Interviewer: The starting design is an antibody Fv: VH: EVQLVQSGAEVKKPGESLKISCKGSGYTSANYVIGWVRQMPGKGLEWMGMIIIRQSSAYYSEKFKVQVTISADKSISTAYLQWSSLKASDTAMYYCARIDVDSFGILKYWGQGTLVTVSS VL: DIVMTQTPLSLSVTPGQPASISCRSSQSPLQFLILHIDHWYLQKPGQSPQLLIYENDETASGVPDRFSGSGSGTDFTLKISRVEAEDVGVYYCMQVLGPLTTFGQGTKVEIK

Its target is an Acinetobacter SPOR domain-containing protein: EKRQAEADKKAAEAKRQAEAEKKAEAEKARELLENGDKKWMVQVALAANQANADAVVSKLRAKGYKVTTSPTSKGIRIMVGPAKDRDTADAARKKITSDSSLNMKSAWVIDWVPLDQR

Modelled complex:
Amino acid sequence: EKRQAEADKKAAEAKRQAEAEKKAEAEKARELLENGDKKWMVQVALAANQANADAVVSKLRAKGYKVTTSPTSKGIRIMVGPAKDRDTADAARKKITSDSSLNMKSAWVIDWVPLDQR
Amino acid sequence: EVQLVQSGAEVKKPGESLKISCKGSGYTSANYVIGWVRQMPGKGLEWMGMIIIRQSSAYYSEKFKVQVTISADKSISTAYLQWSSLKASDTAMYYCARIDVDSFGILKYWGQGTLVTVSS
Amino acid sequence: DIVMTQTPLSLSVTPGQPASISCRSSQSPLQFLILHIDHWYLQKPGQSPQLLIYENDETASGVPDRFSGSGSGTDFTLKISRVEAEDVGVYYCMQVLGPLTTFGQGTKVEIK
Repeated sequence: EKRQAEADKKAAEAKRQAEAEKKAEAEKARELLENGDKKWMVQVALAANQANADAVVSKLRAKGYKVTTSPTSKGIRIMVGPAKDRDTADAARKKITSDSSLNMKSAWVIDWVPLDQR
Repeated sequence: EVQLVQSGAEVKKPGESLKISCKGSGYTSANYVIGWVRQMPGKGLEWMGMIIIRQSSAYYSEKFKVQVTISADKSISTAYLQWSSLKASDTAMYYCARIDVDSFGILKYWGQGTLVTVSS
Repeated sequence: DIVMTQTPLSLSVTPGQPASISCRSSQSPLQFLILHIDHWYLQKPGQSPQLLIYENDETASGVPDRFSGSGSGTDFTLKISRVEAEDVGVYYCMQVLGPLTTFGQGTKVEIK
């Protein structure tokens, strides 16, 4: 019983930590988009729904990319970045488009700002 | 309202260079893309490529990647399509069209076209 | 690049009759659903192309409601419920995947 209580506590702690990390990452991505800072991003895909977006995000994060999503009226924009400048973003784009395991040949560099500042 | 005005018709000889323009006005967003579309006489529409105006970053279809140069001067809202050495097979109507970055490739606004005739 | 197949390539339609044009892309990724966006354009004789349907099924401003779009995945359809004389021209589908954009071959619609 004590062993089960300790296992349950560890599982609850791990779940809380994972949720906190996910929330912190979402807040950072939201701040980048909402504050209107111009960022060099690589748009890799537009997903039709959240499940497809999650699958794409998971695949990119498994390869070590920093991934930001942005909901739009048409779908969910999936971006890699930010990069310090356009040339760095373009290098990432080339790496992504040449990786056959990703199948993301439609990637392109965008300078991302909030829609209301464009 | 958004308008795209293209440079006038051109009559050229094989081997000559050419640069045609597409000037935009009436924009409500600074972040847009100009696409170039070729239509050979009696034929369909062909996507050539596009340029993101703010970045001056061009993306080409594979067919046209080495045949043309797409460029822009963002200070005057103008995109360009350029050949270093024209061929008779370049005879076509060339359209520009505008895409807003968030519009997912919608070609809502089209220029009037520039007819390029290349003949000996 | 995306390969677009448009059928039929030519239609001769009695005024008031329906017309249907099909557009199919070669792209079908097995592990992701990446949104394929289809747009339809009409080029009337002597004119620049004009937008009819965007984002698979949305009608562009000023386009009569006899035009409709449908479809998903790799297969898309444009329908004209009752063809009128002003509908003559060449209809193009276009699929967009970021900078990878491809037009179909076109469908010429004529009145007989």

With residues numbered sequentially along each chain, how does the antibody sit?

Designer: Structures and effects here all come from computer prediction, with nothing measured in a lab. CDR-H2 lies against target W108 and V109, while CDR-H3 reaches target I110, R77 and K74. CDR-L1 pairs with the backbone of target L46, and CDR-L3 rests on target S106.

Interviewer: What affinity change is expected from light-chain L to T at position 35?

Designer: None to speak of, so the starting design remains our template, the best so far. In CDR-L1, threonine gives up leucine's contact with target K74 but keeps the packing on L46 and A48 and the backbone hydrogen bond to L46. That bond needs no particular side chain, which may explain the tolerance.

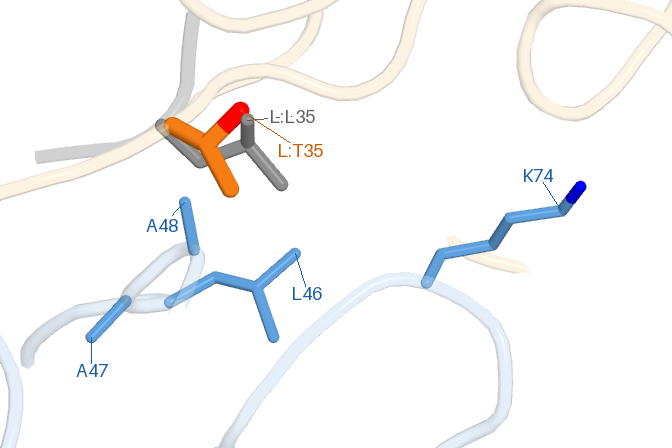
Light-chain L to T at position 35, old side chain gray and new orange, with target L46, A48 and K74 in blue. Only one of the repeated predictions is pictured each time, with dashes for its possible hydrogen bonds; the text counts only contacts that most of the models share.

Interviewer: Which way, if any, would light-chain G to A at position 98 move predicted binding?

Designer: Downward. This CDR-L3 glycine only grazes target S106, and the mutant cannot be placed reliably. Perhaps the loop needs glycine's backbone freedom or has no room for a methyl group.

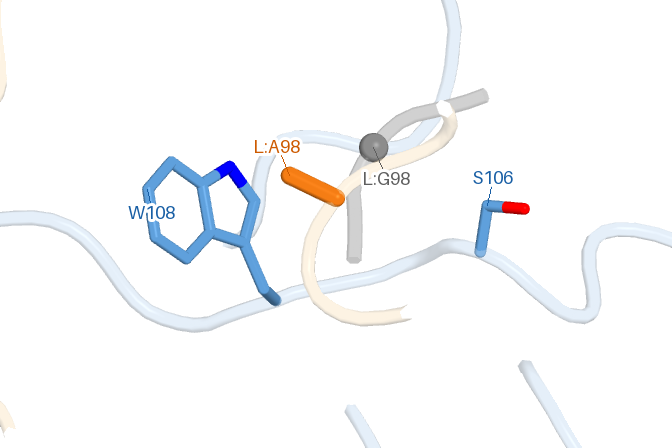
Light-chain G to A at position 98, near target S106 and W108.

Interviewer: Is heavy-chain R to S at position 54 predicted to out-bind the template?

Designer: No, it falls short. The CDR-H2 arginine forms a salt bridge with target D111, although it lies near the like-charged K38. The mutant's placement is uncertain, but serine lacks the charge and reach for that bridge, a plausible cost.

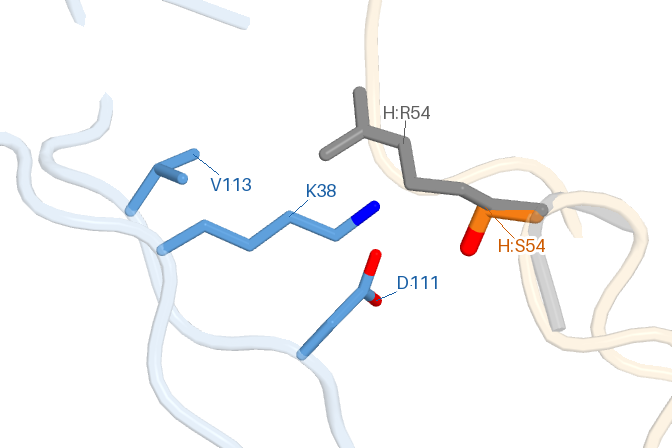
Heavy-chain R to S at position 54, overlaid on the earlier pose beside target K38 and D111.

Interviewer: How is affinity expected to change with heavy-chain S to W at position 57?

Designer: It decreases. The CDR-H2 serine hydrogen-bonds to target R86, whereas tryptophan lies against R86 and D90. The broad ring may fit too awkwardly among those charges to repay the lost bond.

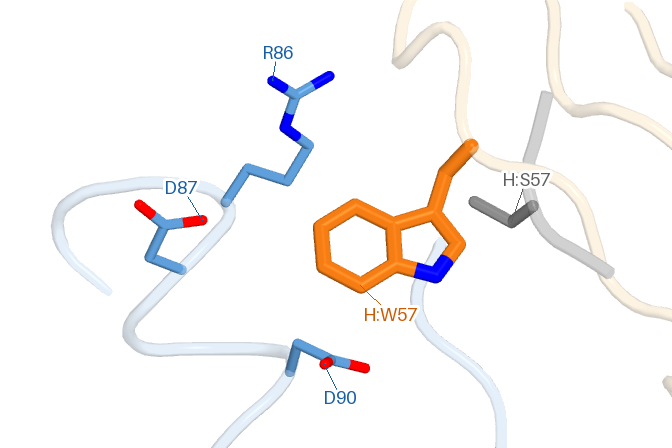
Heavy-chain S to W at position 57, with target R86 and D90.

Interviewer: In what direction does heavy-chain F to L at position 104 take modelled binding?

Designer: Upward, and this mutant becomes the template. In CDR-H3, phenylalanine touches target L46, T72 and K74, while leucine here touches only K74. Elsewhere, heavy-chain S29 gains a hydrogen bond to target E34, and light-chain L35 meets target A47. A smaller hydrophobic residue may let the loops settle better.

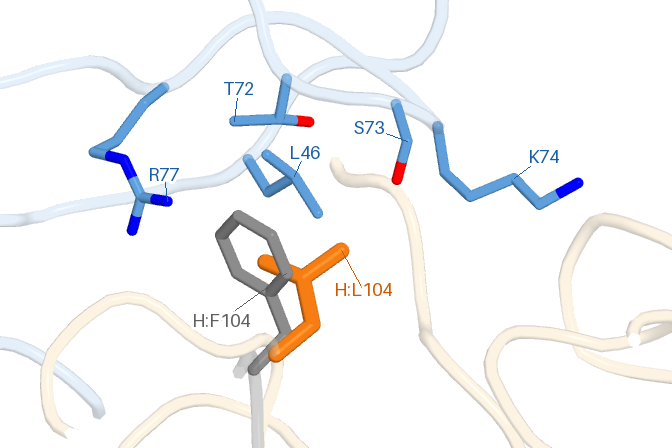
Heavy-chain F to L at position 104, with the old binder overlaid on the new pose by target L46, T72 and K74.

Interviewer: Take heavy-chain Q to S at position 55 and S to I at position 57, plus light-chain P to S at position 99. Can that beat the template in predicted binding?

Designer: Yes, and all three carry forward. Heavy-chain S55 keeps glutamine's contact with target W40 and replaces its packing on R86 with a hydrogen bond from its own backbone. Heavy-chain I57 trades a hydrogen bond to target R86 for packing on R86, D90 and V109. Light-chain S99 stays against target W108 and adds hydrogen bonds to the S106 backbone; unlike proline, serine offers an amide hydrogen and a hydroxyl. No single mutation can claim the credit.

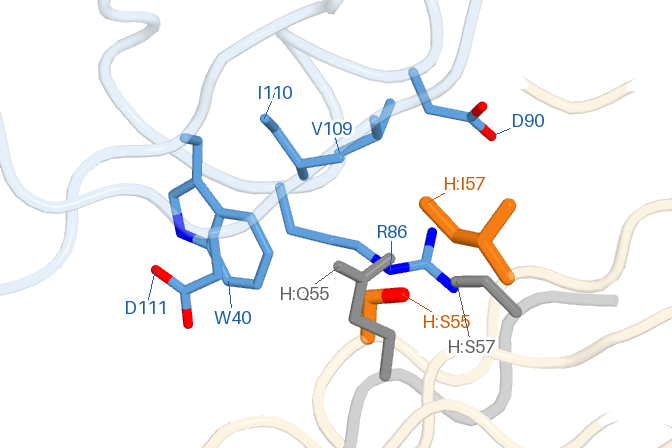
Heavy-chain Q to S at position 55 and S to I at position 57, with target W40, R86, D90 and V109.

Interviewer: What affinity change do you expect from heavy-chain N to Q at position 31 and S to Y at position 103, with light-chain D to Q at position 57?

Designer: Hardly any, so the template stands. Both heavy-chain positions start with marginal contacts. Q31 then hydrogen-bonds to target K38, and Y103 lies against target W108, I110 and W112 while bonding to the D111 backbone. However, light-chain Q57 loses aspartate's salt bridge to target K74, and heavy-chain L104 leaves target L46 and T72, which it reaches in this template. Gains and losses may cancel.

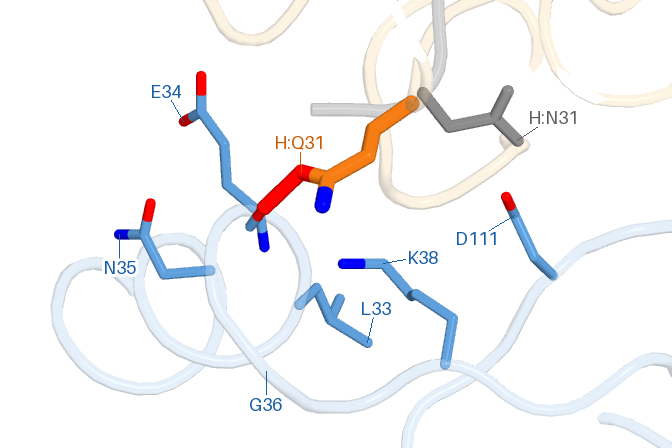
Heavy-chain N to Q at position 31, near target K38 and D111.

Interviewer: Where would heavy-chain N to F at position 31 move predicted binding?

Designer: It stays put. The CDR-H1 asparagine skims target K38 and D111, and phenylalanine finds hydrophobic contact with target I110, to no evident benefit.

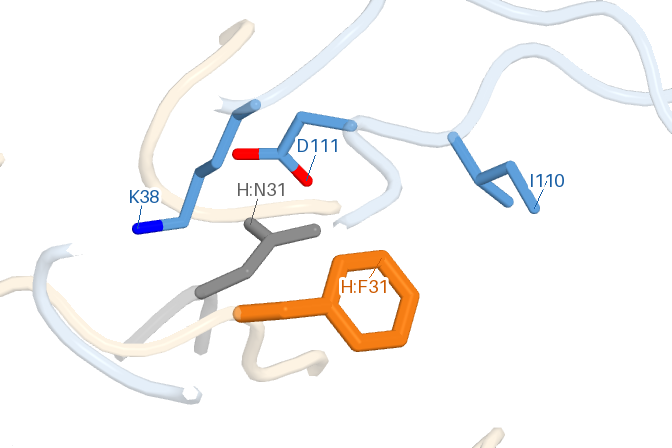
Heavy-chain N to F at position 31, with target K38, I110 and D111.

Interviewer: Can heavy-chain I to A at position 52 out-bind the template in the predictions?

Designer: Yes, making it the new template. The CDR-H2 isoleucine rests on target W108, while alanine has no lasting contact, and heavy-chain V101 also leaves that ring. Meanwhile, heavy-chain R54 gains packing on target D111, and the heavy-chain D102 backbone bonds to target R77. The local contacts don't explain the gain, though less bulk may let neighbours seat better.

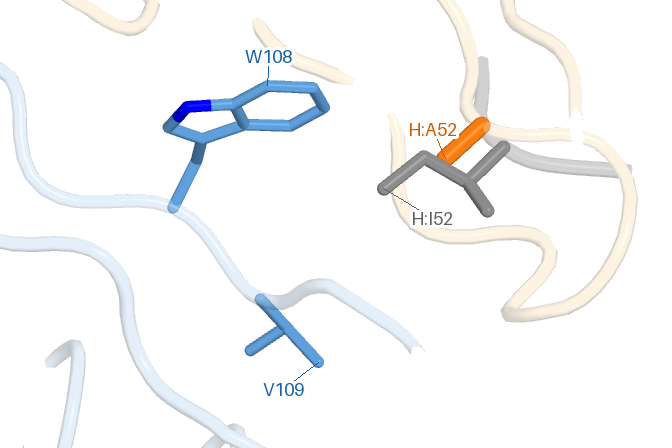
Heavy-chain I to A at position 52, beside target W108 and V109.

Interviewer: On this template, what is the expected affinity change for heavy-chain N to F at position 31?

Designer: Nothing appreciable. Asparagine now hydrogen-bonds to the backbone of target D111. Phenylalanine substitutes packing on that residue, and the bond from heavy-chain D102 to target R77 disappears. Asparagine stays.

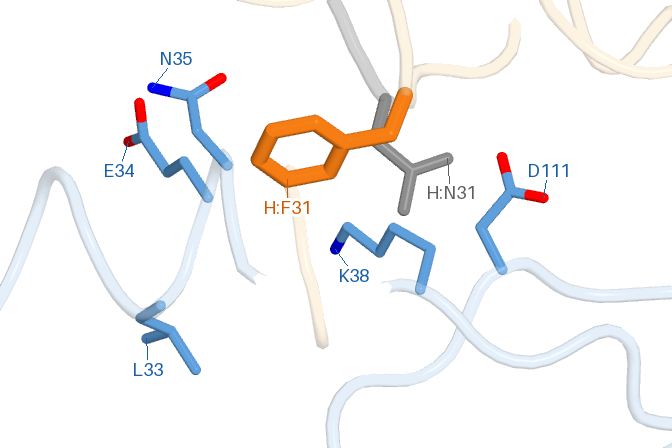
Heavy-chain N to F at position 31, with target L33, K38 and D111.

Interviewer: Does heavy-chain I to L at position 99 shift computed binding either way?

Designer: Neither way. This CDR-H3 isoleucine has no consistent target contact, and its isomer only brushes target W108, so little changes locally.

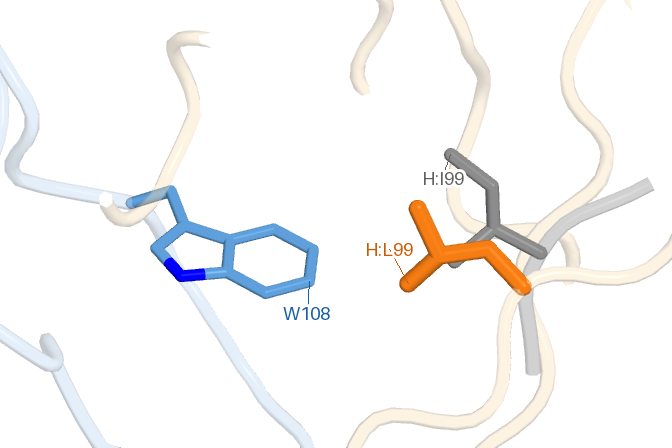
Heavy-chain I to L at position 99, near target W108.

Interviewer: Is light-chain L to Q at position 97 expected to bind better than the template?

Designer: No, it ties. Both residues sit at the fringe of target S106, where polarity seems to matter little.

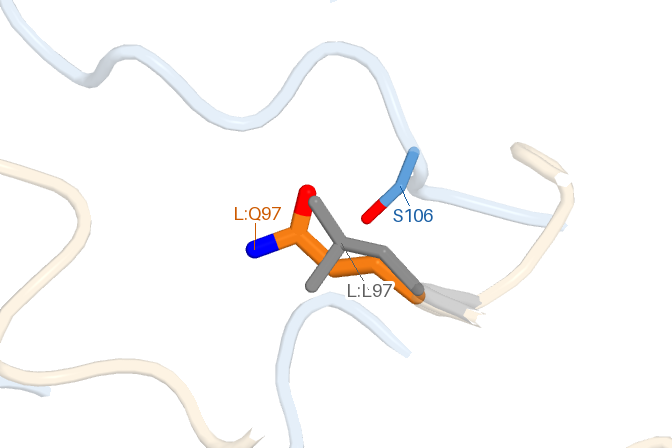
Light-chain L to Q at position 97, beside target S106.

Interviewer: What happens to predicted affinity with heavy-chain Y to L at position 59?

Designer: A large decrease. The CDR-H2 tyrosine lies against target R93 and W108 and hydrogen-bonds to the V109 backbone. The mutant has no dependable pose, but leucine lacks both ring and hydroxyl, so it probably cannot fill either role.

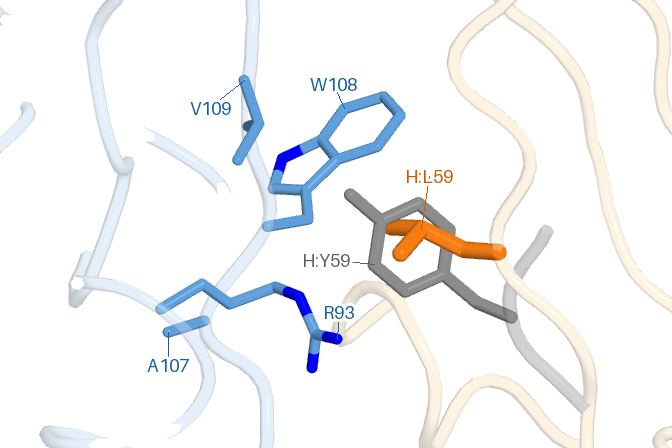
Heavy-chain Y to L at position 59, with target R93, W108 and V109.

Interviewer: Which way does modelled binding go with heavy-chain V to I at position 101?

Designer: It holds level. The CDR-H3 valine contacts target I110, while isoleucine merely grazes target L33, suggesting that valine's contact is dispensable.

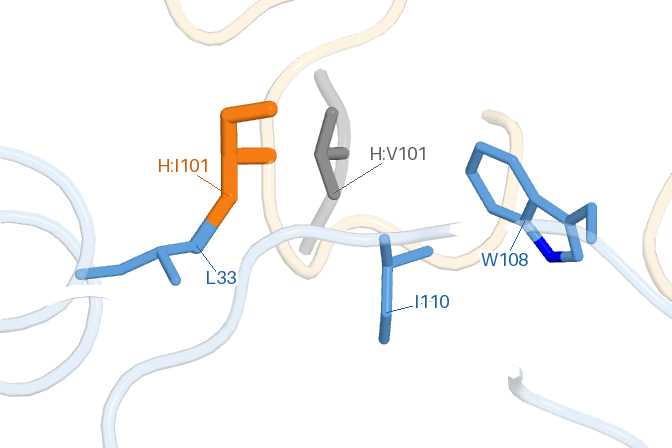
Heavy-chain V to I at position 101, near target L33 and I110.

Interviewer: Can heavy-chain S to F at position 29, I to S at position 57 and L to F at position 104 together improve predicted binding?

Designer: No, the mutant falls short. Neither residue at position 29 steadily engages the target, and F104 meets the same target residues as leucine. S57 surrenders isoleucine's packing on target R86, D90 and V109. That is a plausible cause, though the combination leaves it unproven.

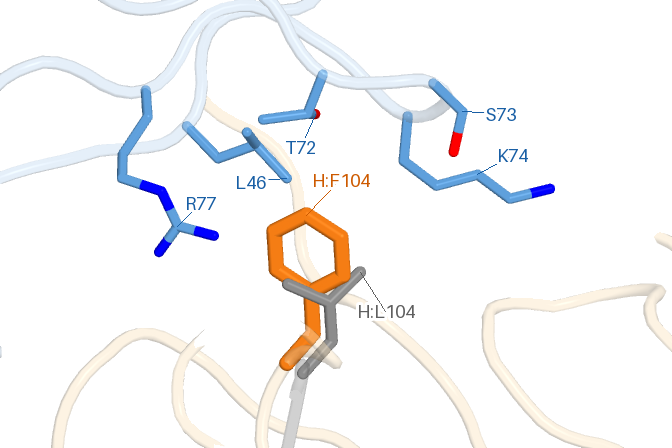
Heavy-chain L to F at position 104, with target L46, T72 and K74.

Interviewer: Which design is best overall?

Designer: The one with heavy-chain A52, S55, I57 and L104 and light-chain S99. Its interface is confidently modelled, and it is predicted to bind far better than the start.

Its sequence is: VH: EVQLVQSGAEVKKPGESLKISCKGSGYTSANYVIGWVRQMPGKGLEWMGMIAIRSSIAYYSEKFKVQVTISADKSISTAYLQWSSLKASDTAMYYCARIDVDSLGILKYWGQGTLVTVSS VL: DIVMTQTPLSLSVTPGQPASISCRSSQSPLQFLILHIDHWYLQKPGQSPQLLIYENDETASGVPDRFSGSGSGTDFTLKISRVEAEDVGVYYCMQVLGSLTTFGQGTKVEIK

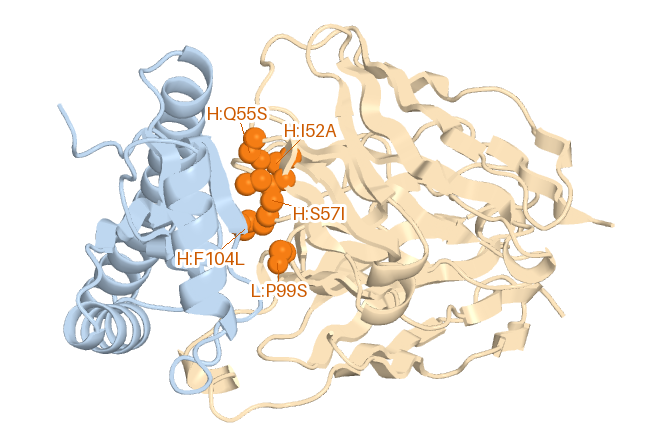
The whole final complex, target pale blue and binder pale orange, with side chains that differ from the start as orange spheres.

Interviewer: What does this target want from a binder?

Designer: The predictions favor an aromatic, hydrogen-bonding tyrosine at heavy-chain 59, against target R93, W108 and V109, and a long, positive arginine at heavy-chain 54, facing target D111. They prefer reduced bulk at heavy-chain 52 and 104, as alanine and leucine, and they keep glycine at light-chain 98. Isoleucine at heavy-chain 57 is favored as a set with serines at heavy-chain 55 and light-chain 99. The light chain also pairs with the backbones of target L46 and S106 and offers acidic residues to K74.

They argue against leucine at heavy-chain 59, serine at 54 and tryptophan at 57, and against even alanine at light-chain 98. The substitutions tried at heavy-chain 31, 99 and 101 and light-chain 35 and 97 make little difference. Extra contact alone does not reliably improve predicted binding here.